Designing a minibinder against a DUF4780 domain-containing protein

The target was a DUF4780 domain-containing protein from Psylliodes chrysocephalus.

Target sequence, possibly a single domain of the protein: MYGISYKDAATSHLKVAIIDKTNPYGKITAEREILVKNTLMAELDKTVLYASCSKTKPPIFRFWTHSGEIMRVTCDDDLTLEWLKIKVPTLKIWKGATITIVRMDELPKLTKAALWIQREAQA

Starting binder sequence: DDDEEIAELMELVRLLVREVESWGPLSMEIKSAVAAIVWEYRRIKRGGASPEAKRKLKRELRRRIRVLRYLLRRYARRERA

Backbone model:
């Protein structure tokens, strides 16, 4: 085998991070993470309320945590990921909030880009 | 019968969810899992569900019951601390 299990290759895109694009390294503080999570919980409640009239399955989150000031989420399926992709950019919880989703495996690229911008500003 | 077994599993999920809800706000994992299970159960009750869909729901219900029981045990330990 080529070192990656079939299951891991098929689901790697379902592991995502919710980040604040206005902060270095995309960080969301613990205080702000609570606001984001509570707002998304309210959006989930609305989705569930209307699901009885809908043929669309509600989202399922297998894992949701906040570590290293990054919100880390594992979606159960593509439908769940699409729900996040629709809801997260609409979050206007504090002034200037620019909240977005990136793949977990893209986080090192964002870290490098943030460091590069810092170094350029110093030159 | 699959329909009877599913109904029994759903009742157990309802009882466990009530217990977990008595602690306060549910986590995103639990809330979303319960919502999806209720949605699938309603589809099966309306009819038209394949035998495969019923078997999938039974497996998911059993998995969620294990998760809920685990969370109840963790909560009980934290209450004593």
């Amino acid at each position: 085998m080529y070192g990656i299990s079939y299951k891991d290759a098929a689901t790697s895109h379902l592991k995502v991070a919710i980040i604040d694009k206005t902060n270095p390294y995309g960080k969301i503080t613990a205080e702000r993470e609570i606001l984001v999570k509570n707002t998304l919980m309210a959006e989930l409640d609305k989705t569930v309320l209307y699901a009885s009239c809908s043929k669309t399955k509600p989202p399922i989150f297998r894992f949701w945590t906040h570590s290293g000031e990054i919100m880390r989420v594992t979606c159960d399926d593509d439908l769940t990921l699409e729900w996040l992709k629709i809801k997260v950019p609409t979050l206007k919880i504090w002034k200037g909030a620019t909240i977005t989703i990136v793949r977990m495996d893209e986080l090192p690229k964002l870290t490098k880009a943030a460091l590069w911008i810092q170094r350029e500003a110093q030159a | 019968d699959d329909d009877e077994e599913i109904a029994e599993l759903m009742e157990l999920v309802r009882l466990l969810v009530r217990e977990v809800e008595s602690w306060g706000p549910l986590s995103m994992e639990i809330k979303s899992a319960v919502a999806a299970i209720v949605w699938e159960y309603r589809r099966i009750k309306r009819g038209g569900a394949s035998p495969e869909a019923k078997r999938k729901l039974k497996r998911e219900l059993r998995r969620r019951i294990r998760v809920l029981r685990y969370l109840l045990r963790r909560y009980a330990r934290r209450e004593r601390a």

All structures and effects described here came from computation, and none was measured in an experiment.

The first candidate carried Arg43Asn in the binder's second helix, where the arginine had no lasting contact with the target. Predicted affinity was essentially unchanged, and the starting design remained the incumbent, the best design so far. The asparagine also stayed clear of the target. Binder Arg42 and Arg46 gained hydrogen bonds to the backbone of target Val48 and Ser52, respectively, without evident benefit.

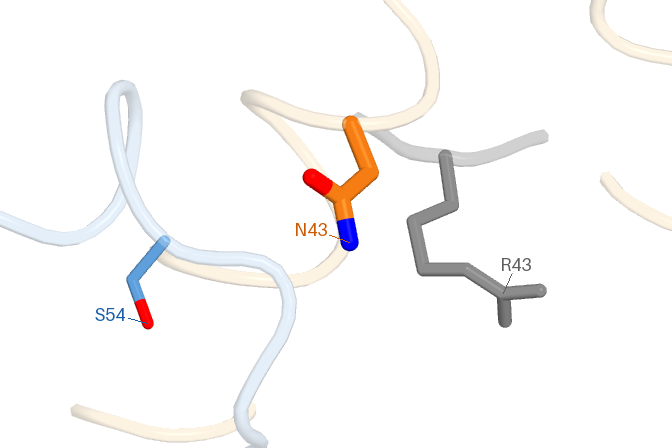
Arg43Asn beside target Ser54, with the old side chain in gray, the new one in orange and the target in blue. Throughout, dashed lines are the polar contacts of just the one model drawn; the discussion ignores those that don't recur across predictions.

The next candidate combined Met28Arg + Lys31Ile + Arg63Trp. In the second helix, Met28 had rested against target Leu40, Met41, Leu44, Phe61 and Trp64, while Lys31 had touched target Leu44 and formed a salt bridge with Asp45. Arg63, in the third helix, had no regular partner. The modelled interface deteriorated sharply, and the binder could not be placed reliably. A charge in a hydrophobic patch and the removal of a salt bridge were both plausible causes.

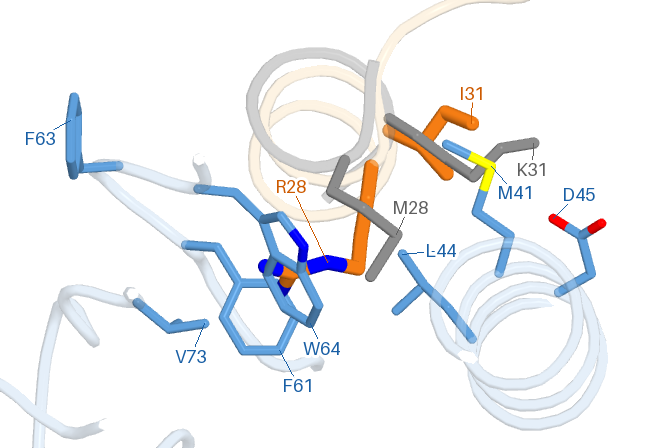
Met28Arg + Lys31Ile overlaid on the incumbent's pose, near target Met41, Leu44, Asp45, Phe61 and Trp64.

Trp39Phe + Glu40Met + Arg64Lys altered a second-helix tryptophan that had lain against target Ala51 and the loop from Lys55 to Pro58, hydrogen bonding to the backbone of Ser54 and Thr56. Binder Glu40 had no stable contact, and Arg64 only grazed target Ile60. Predicted affinity decreased, with no dependable binding arrangement. Phenylalanine is smaller than tryptophan and lacks its ring NH, which may have loosened the hold on the loop, although that change was not tested alone.

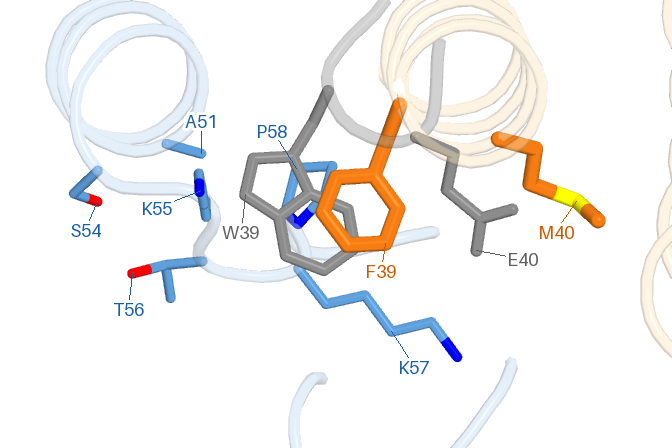
Trp39Phe + Glu40Met with target Ala51 and Ser54 through Pro58.

In Met28Phe + Arg46Thr + Arg63Lys, an aromatic ring replaced the methionine in the hydrophobic patch. Arg46 had brushed target Ser52, and Arg63 had been outside the interface. The modelled interface deteriorated, leaving the binder's position uncertain. A rigid ring may have fitted less well than flexible methionine, but the accompanying changes could also have contributed.

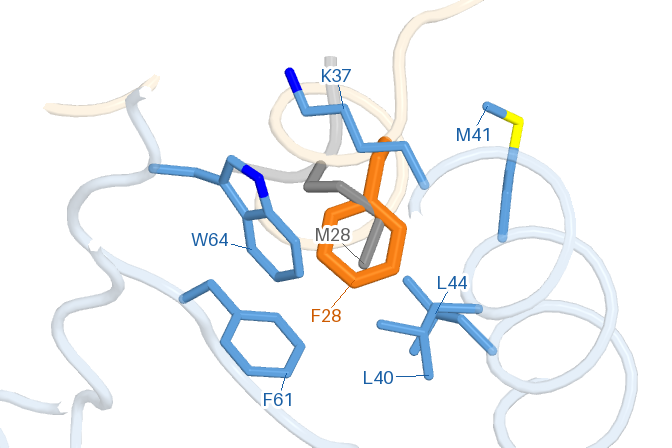
Met28Phe among target Lys37, Leu40, Met41, Leu44, Phe61 and Trp64.

Ser32Val + Glu40Lys + Arg46Phe fell entirely within the second helix. Ser32 had sat against target Ile60 and Phe61, hydrogen bonding to the latter's backbone, whereas the other two residues had little or no contact. A large decrease in predicted affinity followed, and no trustworthy complex emerged. Valine has no hydroxyl and adds a branch, so it may have both removed a bond and crowded the target's backbone.

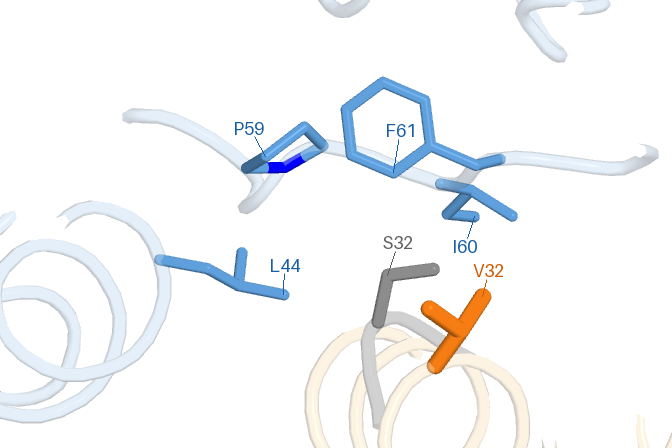
Ser32Val superimposed on the incumbent's pose, with target Leu44, Pro59, Ile60 and Phe61.

Met28Val + Glu29Tyr + Ala36Val changed the methionine and two other interface residues. Glu29 had lain along target Phe63 and Trp64, with a hydrogen bond to the Trp64 backbone, and Ala36 had touched target Ile60. The modelled interface deteriorated severely, and new contacts could not be assigned. Shorter reach at 28, a lost bond at 29 and extra bulk at 36 were all possible explanations.

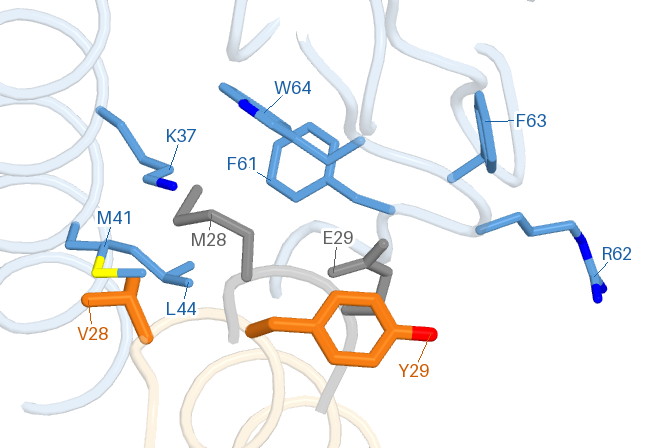
Met28Val + Glu29Tyr overlaid on the incumbent's pose, near target Met41, Leu44 and Phe61 through Trp64.

Lys31His, on its own, replaced the lysine that touched target Leu44 and paired with Asp45. Predicted affinity held about level, and the change was not kept. The histidine met target Met41 and hydrogen bonded to Asp45, suggesting that another polar partner could stand in for the salt bridge. Elsewhere, binder Arg42 gained a bond to the backbone of target Val48, while Met28 lost target Leu44 and Trp39 lost target Ala51 and Ser54.

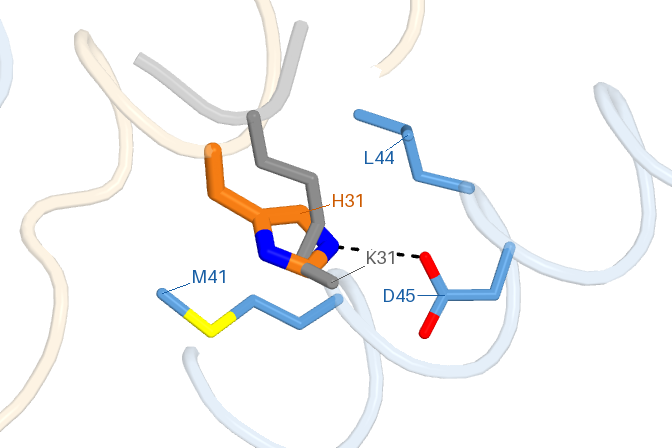
Lys31His with target Met41, Leu44 and Asp45.

Leu26Asn + Glu29Lys + Glu40Gly reversed the charge of the residue bonded to target Trp64. Leu26, in the loop before the second helix, had skimmed target Met41, and Glu40 had no partner. Predicted affinity decreased, and the binder found no well-defined position. A lysine side chain cannot accept a hydrogen bond as glutamate does, and glycine tends to destabilize helices, so either could have been responsible.

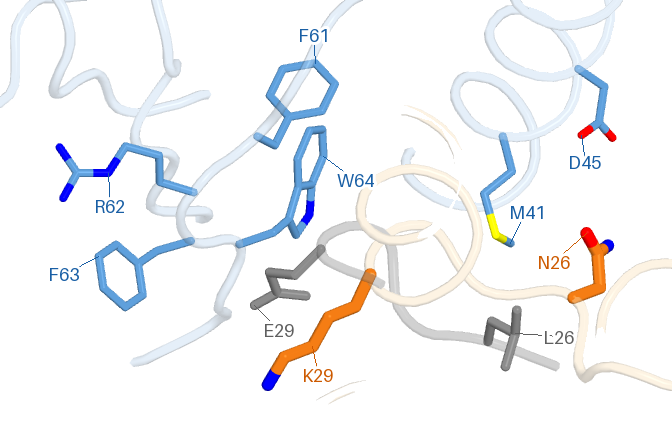
Leu26Asn + Glu29Lys with target Met41, Asp45 and Phe61 through Trp64.

Next came Asp1Ser + Ala35Leu + Arg42Lys. The terminal Asp1 had made no contact, while in the second helix Ala35 had touched target Val48 and Arg42 target Ser52. The modelled interface was about as good as before, so the incumbent stayed. Leu35 reached target Leu44 as well as Val48, but Lys42 made no lasting contact and binder Lys31 lost target Leu44. Gains and losses may have cancelled.

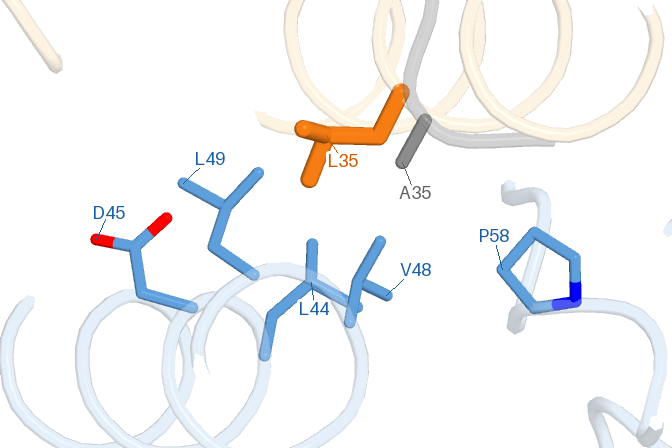
Ala35Leu with target Leu44, Asp45, Val48, Leu49 and Pro58.

Ser27Met + Trp39Tyr + Arg63Gln put tyrosine where tryptophan had lined the target loop. Ser27, a binder loop residue, had only a glancing contact with target Met41, and Arg63 had none. The modelled interface deteriorated, with no reliable placement. As with phenylalanine, the result hinted that an aromatic ring at 39 was not enough without tryptophan's size and bonding geometry.

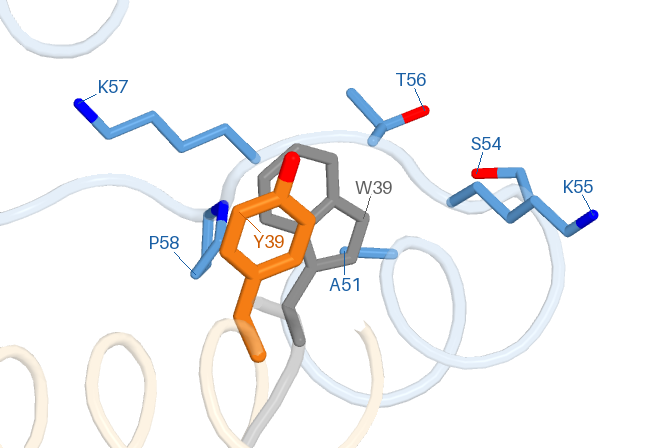
Trp39Tyr beside target Ala51 and Ser54 through Pro58.

Met28Trp + Ala36Glu + Arg63Ile enlarged the residue in the hydrophobic patch, charged the position touching target Ile60, and replaced the non-contacting arginine. Predicted affinity decreased steeply, and the complex was too uncertain to read. Tryptophan may have been too bulky for the patch, and a carboxylate would be a poor neighbour for isoleucine.

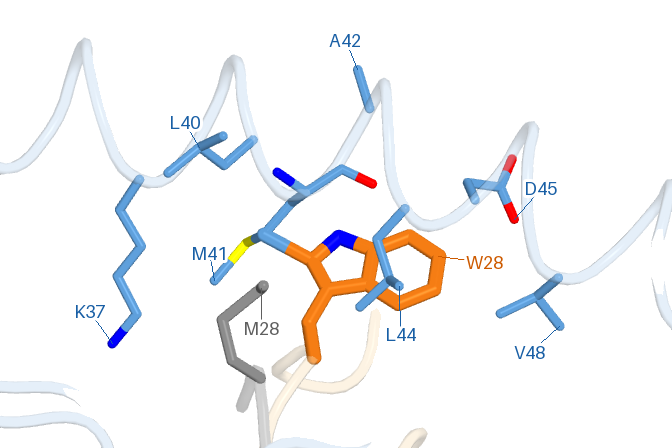
Met28Trp near target Lys37, Leu40, Met41, Leu44, Asp45 and Val48.

Met28Val was then made alone, at the position spanning the target's helix and its Phe61 and Trp64. Predicted affinity decreased, and the binder lost its well-defined placement. This isolated a cost of replacing the methionine. Valine is hydrophobic too, but it probably could not reach across the patch, and its branched shape is less suited to a helix.

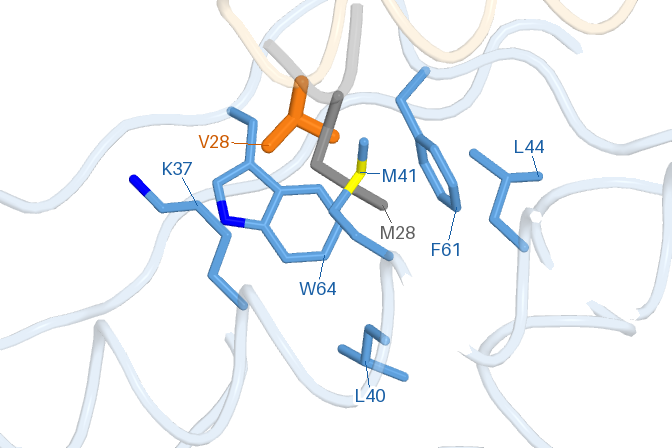
Met28Val among target Lys37, Leu40, Met41, Leu44, Phe61 and Trp64.

Ala33Ile enlarged a second-helix residue that had made no consistent contact with the target. The modelled interface improved, and this candidate became the incumbent. Ile33 lightly touched target Ile60, binder Arg46 gained a hydrogen bond to the backbone of target Ser52, and binder Arg64 came near the like-charged target Lys57. Added hydrophobic surface beside Ile60 may have helped, though so faint a contact explained the gain only partly.

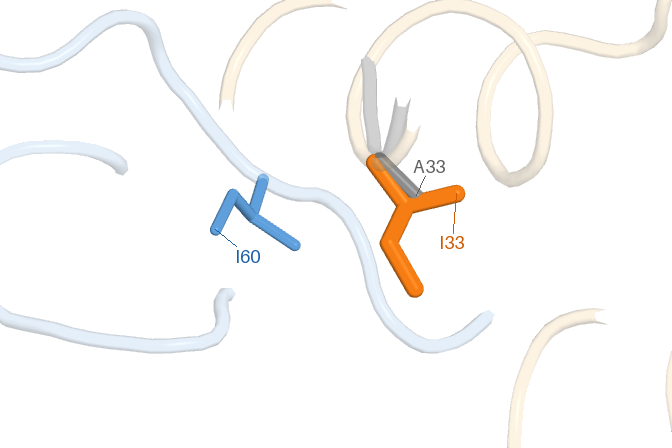
Ala33Ile beside target Ile60.

On that background, Ser32Leu replaced the serine that nestled against target Ile60 and bonded to the Phe61 backbone. The modelled interface deteriorated greatly, and no credible arrangement was found. Together with the earlier valine candidate, this single change suggested that position 32 needed a small side chain, a hydroxyl, or both.

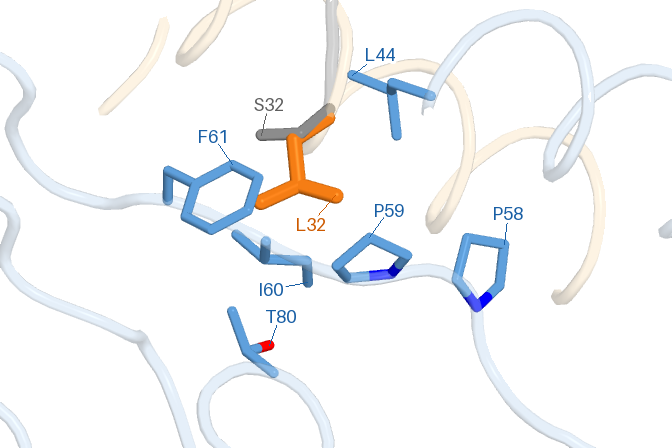
Ser32Leu superimposed on the incumbent's pose, with target Leu44, Pro58 through Phe61, and Thr80.

Met28Tyr + Lys31Val + Arg78Leu followed. In the incumbent, Met28 touched target Lys37 as well as the hydrophobic patch, and Lys31 lay against target Met41 and Leu44 while pairing with Asp45. Arg78, in the third helix, had no partner. Predicted affinity decreased sharply, leaving the binding geometry unresolved. Another rigid ring at 28 and the loss of a polar partner for target Asp45 were the likely liabilities.

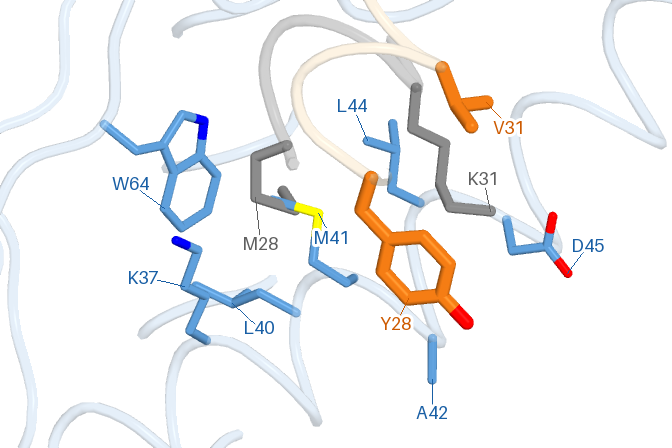
Met28Tyr + Lys31Val with target Lys37, Leu40, Met41, Leu44, Asp45 and Trp64.

Leu26Met + Leu57Ala + Ala76Arg changed the loop residue that grazed target Met41 and two third-helix residues with no persistent contact. Predicted affinity increased greatly, and all three changes passed into the new incumbent. Met26 still only grazed target Met41, and the other two remained outside the interface. However, binder Glu29 now touched target Phe61, and binder Ile33 and Arg64 settled against target Ile60. The binder's helices may have shifted to seat it better, but no single change could be credited.

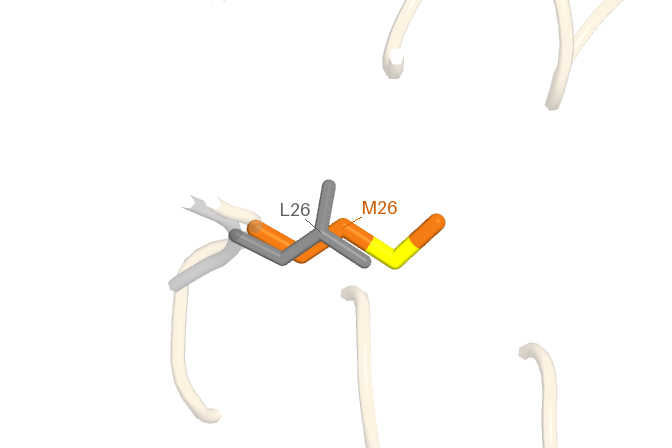
Leu26Met, with no target residue close enough to be drawn.

Met28Ile + Glu29Arg + Lys31Leu replaced the methionine in the hydrophobic patch, the glutamate bonded to target Trp64, and the lysine paired with target Asp45. The modelled interface deteriorated badly, and the binder had no convincing position. The candidate probably gave up both polar interactions while putting a branched residue at 28, where valine had already fared poorly.

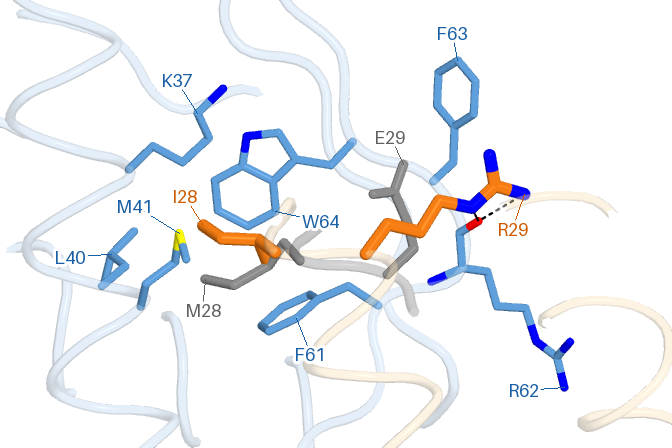
Met28Ile + Glu29Arg with target Lys37, Leu40, Met41 and Phe61 through Trp64.

Ile33Glu put a charge in place of the isoleucine that by now rested on target Ile60. There was a large decrease in predicted affinity. Glu33 hardly reached Ile60, and binder Met28, Glu29 and Arg64 lost their packing against target Leu44, Phe61 and Ile60, respectively. Since isoleucine had outperformed both small alanine and charged glutamate, hydrophobic bulk here seemed to support the surrounding interface.

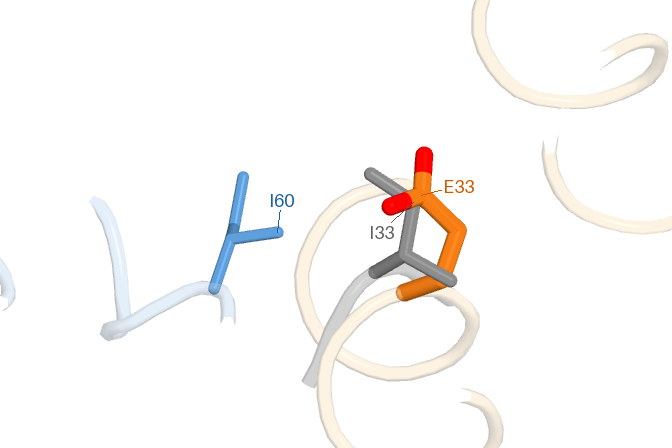
Ile33Glu beside target Ile60.

Val20Ala + Ala35Leu + Leu61Met revisited Ala35, which in this incumbent touched target Val48 and Pro58. Binder Val20 and Leu61, in the first and third helices, had no regular target contact. The modelled interface improved, and the changes were kept. Leu35 lay against target Leu44 and Val48, while Ala20 and Met61 stayed out of contact. Binder Arg42 gained packing and a backbone hydrogen bond with target Leu49, and Arg46 met target Cys53. Binder Glu29, Lys31 and Trp39 lost target Phe61, Leu44 and Ala51, respectively. Leucine plausibly covered the target helix better, but it had brought no net gain in an earlier combination, so its companions or the new background may have mattered.

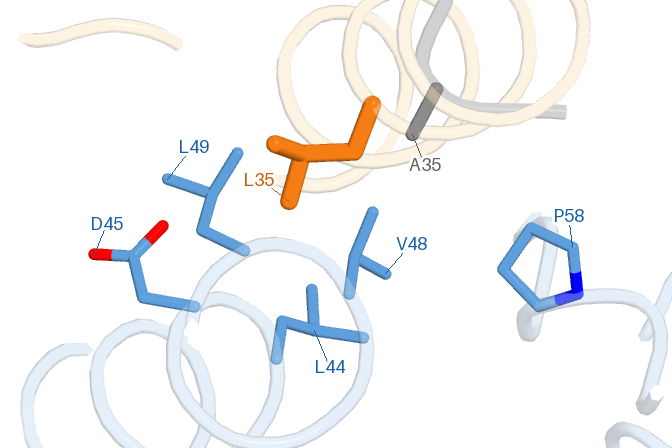
Ala35Leu alongside target Leu44, Asp45, Val48, Leu49 and Pro58.

That candidate was the best overall, with a confidently modelled interface and a predicted affinity far above that of the start. It carried Val20Ala + Leu26Met + Ala33Ile + Ala35Leu + Leu57Ala + Leu61Met + Ala76Arg.

Final binder sequence: DDDEEIAELMELVRLLVREAESWGPMSMEIKSIVLAIVWEYRRIKRGGASPEAKRKAKREMRRRIRVLRYLLRRYRRRERA

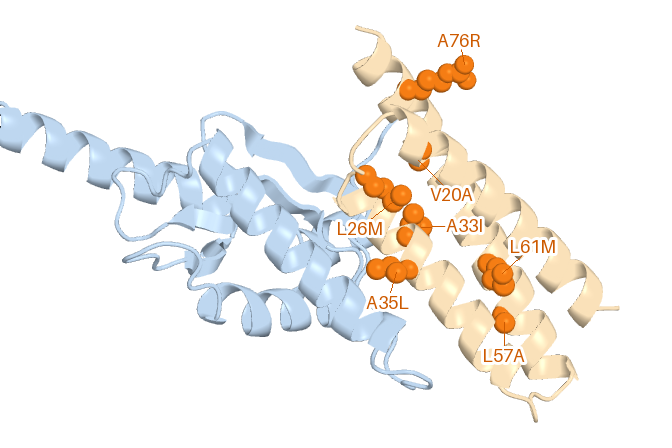
The final complex, with the target in pale blue, the binder in pale orange and side chains that differ from the start as orange spheres.

The predictions favored a binder whose second helix carried the interface, combining hydrophobic packing with hydrogen bonds to the target's backbone. They favored flexible methionine at 28 against target Met41, Leu44, Phe61 and Trp64, small serine at 32 bonded to the backbone of target Phe61, and hydrophobic isoleucine at 33 beside target Ile60. Single changes supported each of these. Position 31 appeared to need a polar partner for target Asp45, with lysine and histidine about equal.

Combined changes gave less direct support for glutamate at 29 against the backbone of target Trp64, alanine at 36 beside target Ile60, and tryptophan at 39 along the target loop from Ser54 to Pro58. Leucine fitted at 35 over target Leu44 and Val48. Positions with little or no contact also deserved attention, since the largest improving step came from them.

The predictions disfavored valine at 28, leucine at 32 and glutamate at 33, each on its own. They also went against every combination that put an aromatic, branched or charged residue at 28, replaced the glutamate at 29, made 31 purely hydrophobic, enlarged 36, or shrank the ring at 39.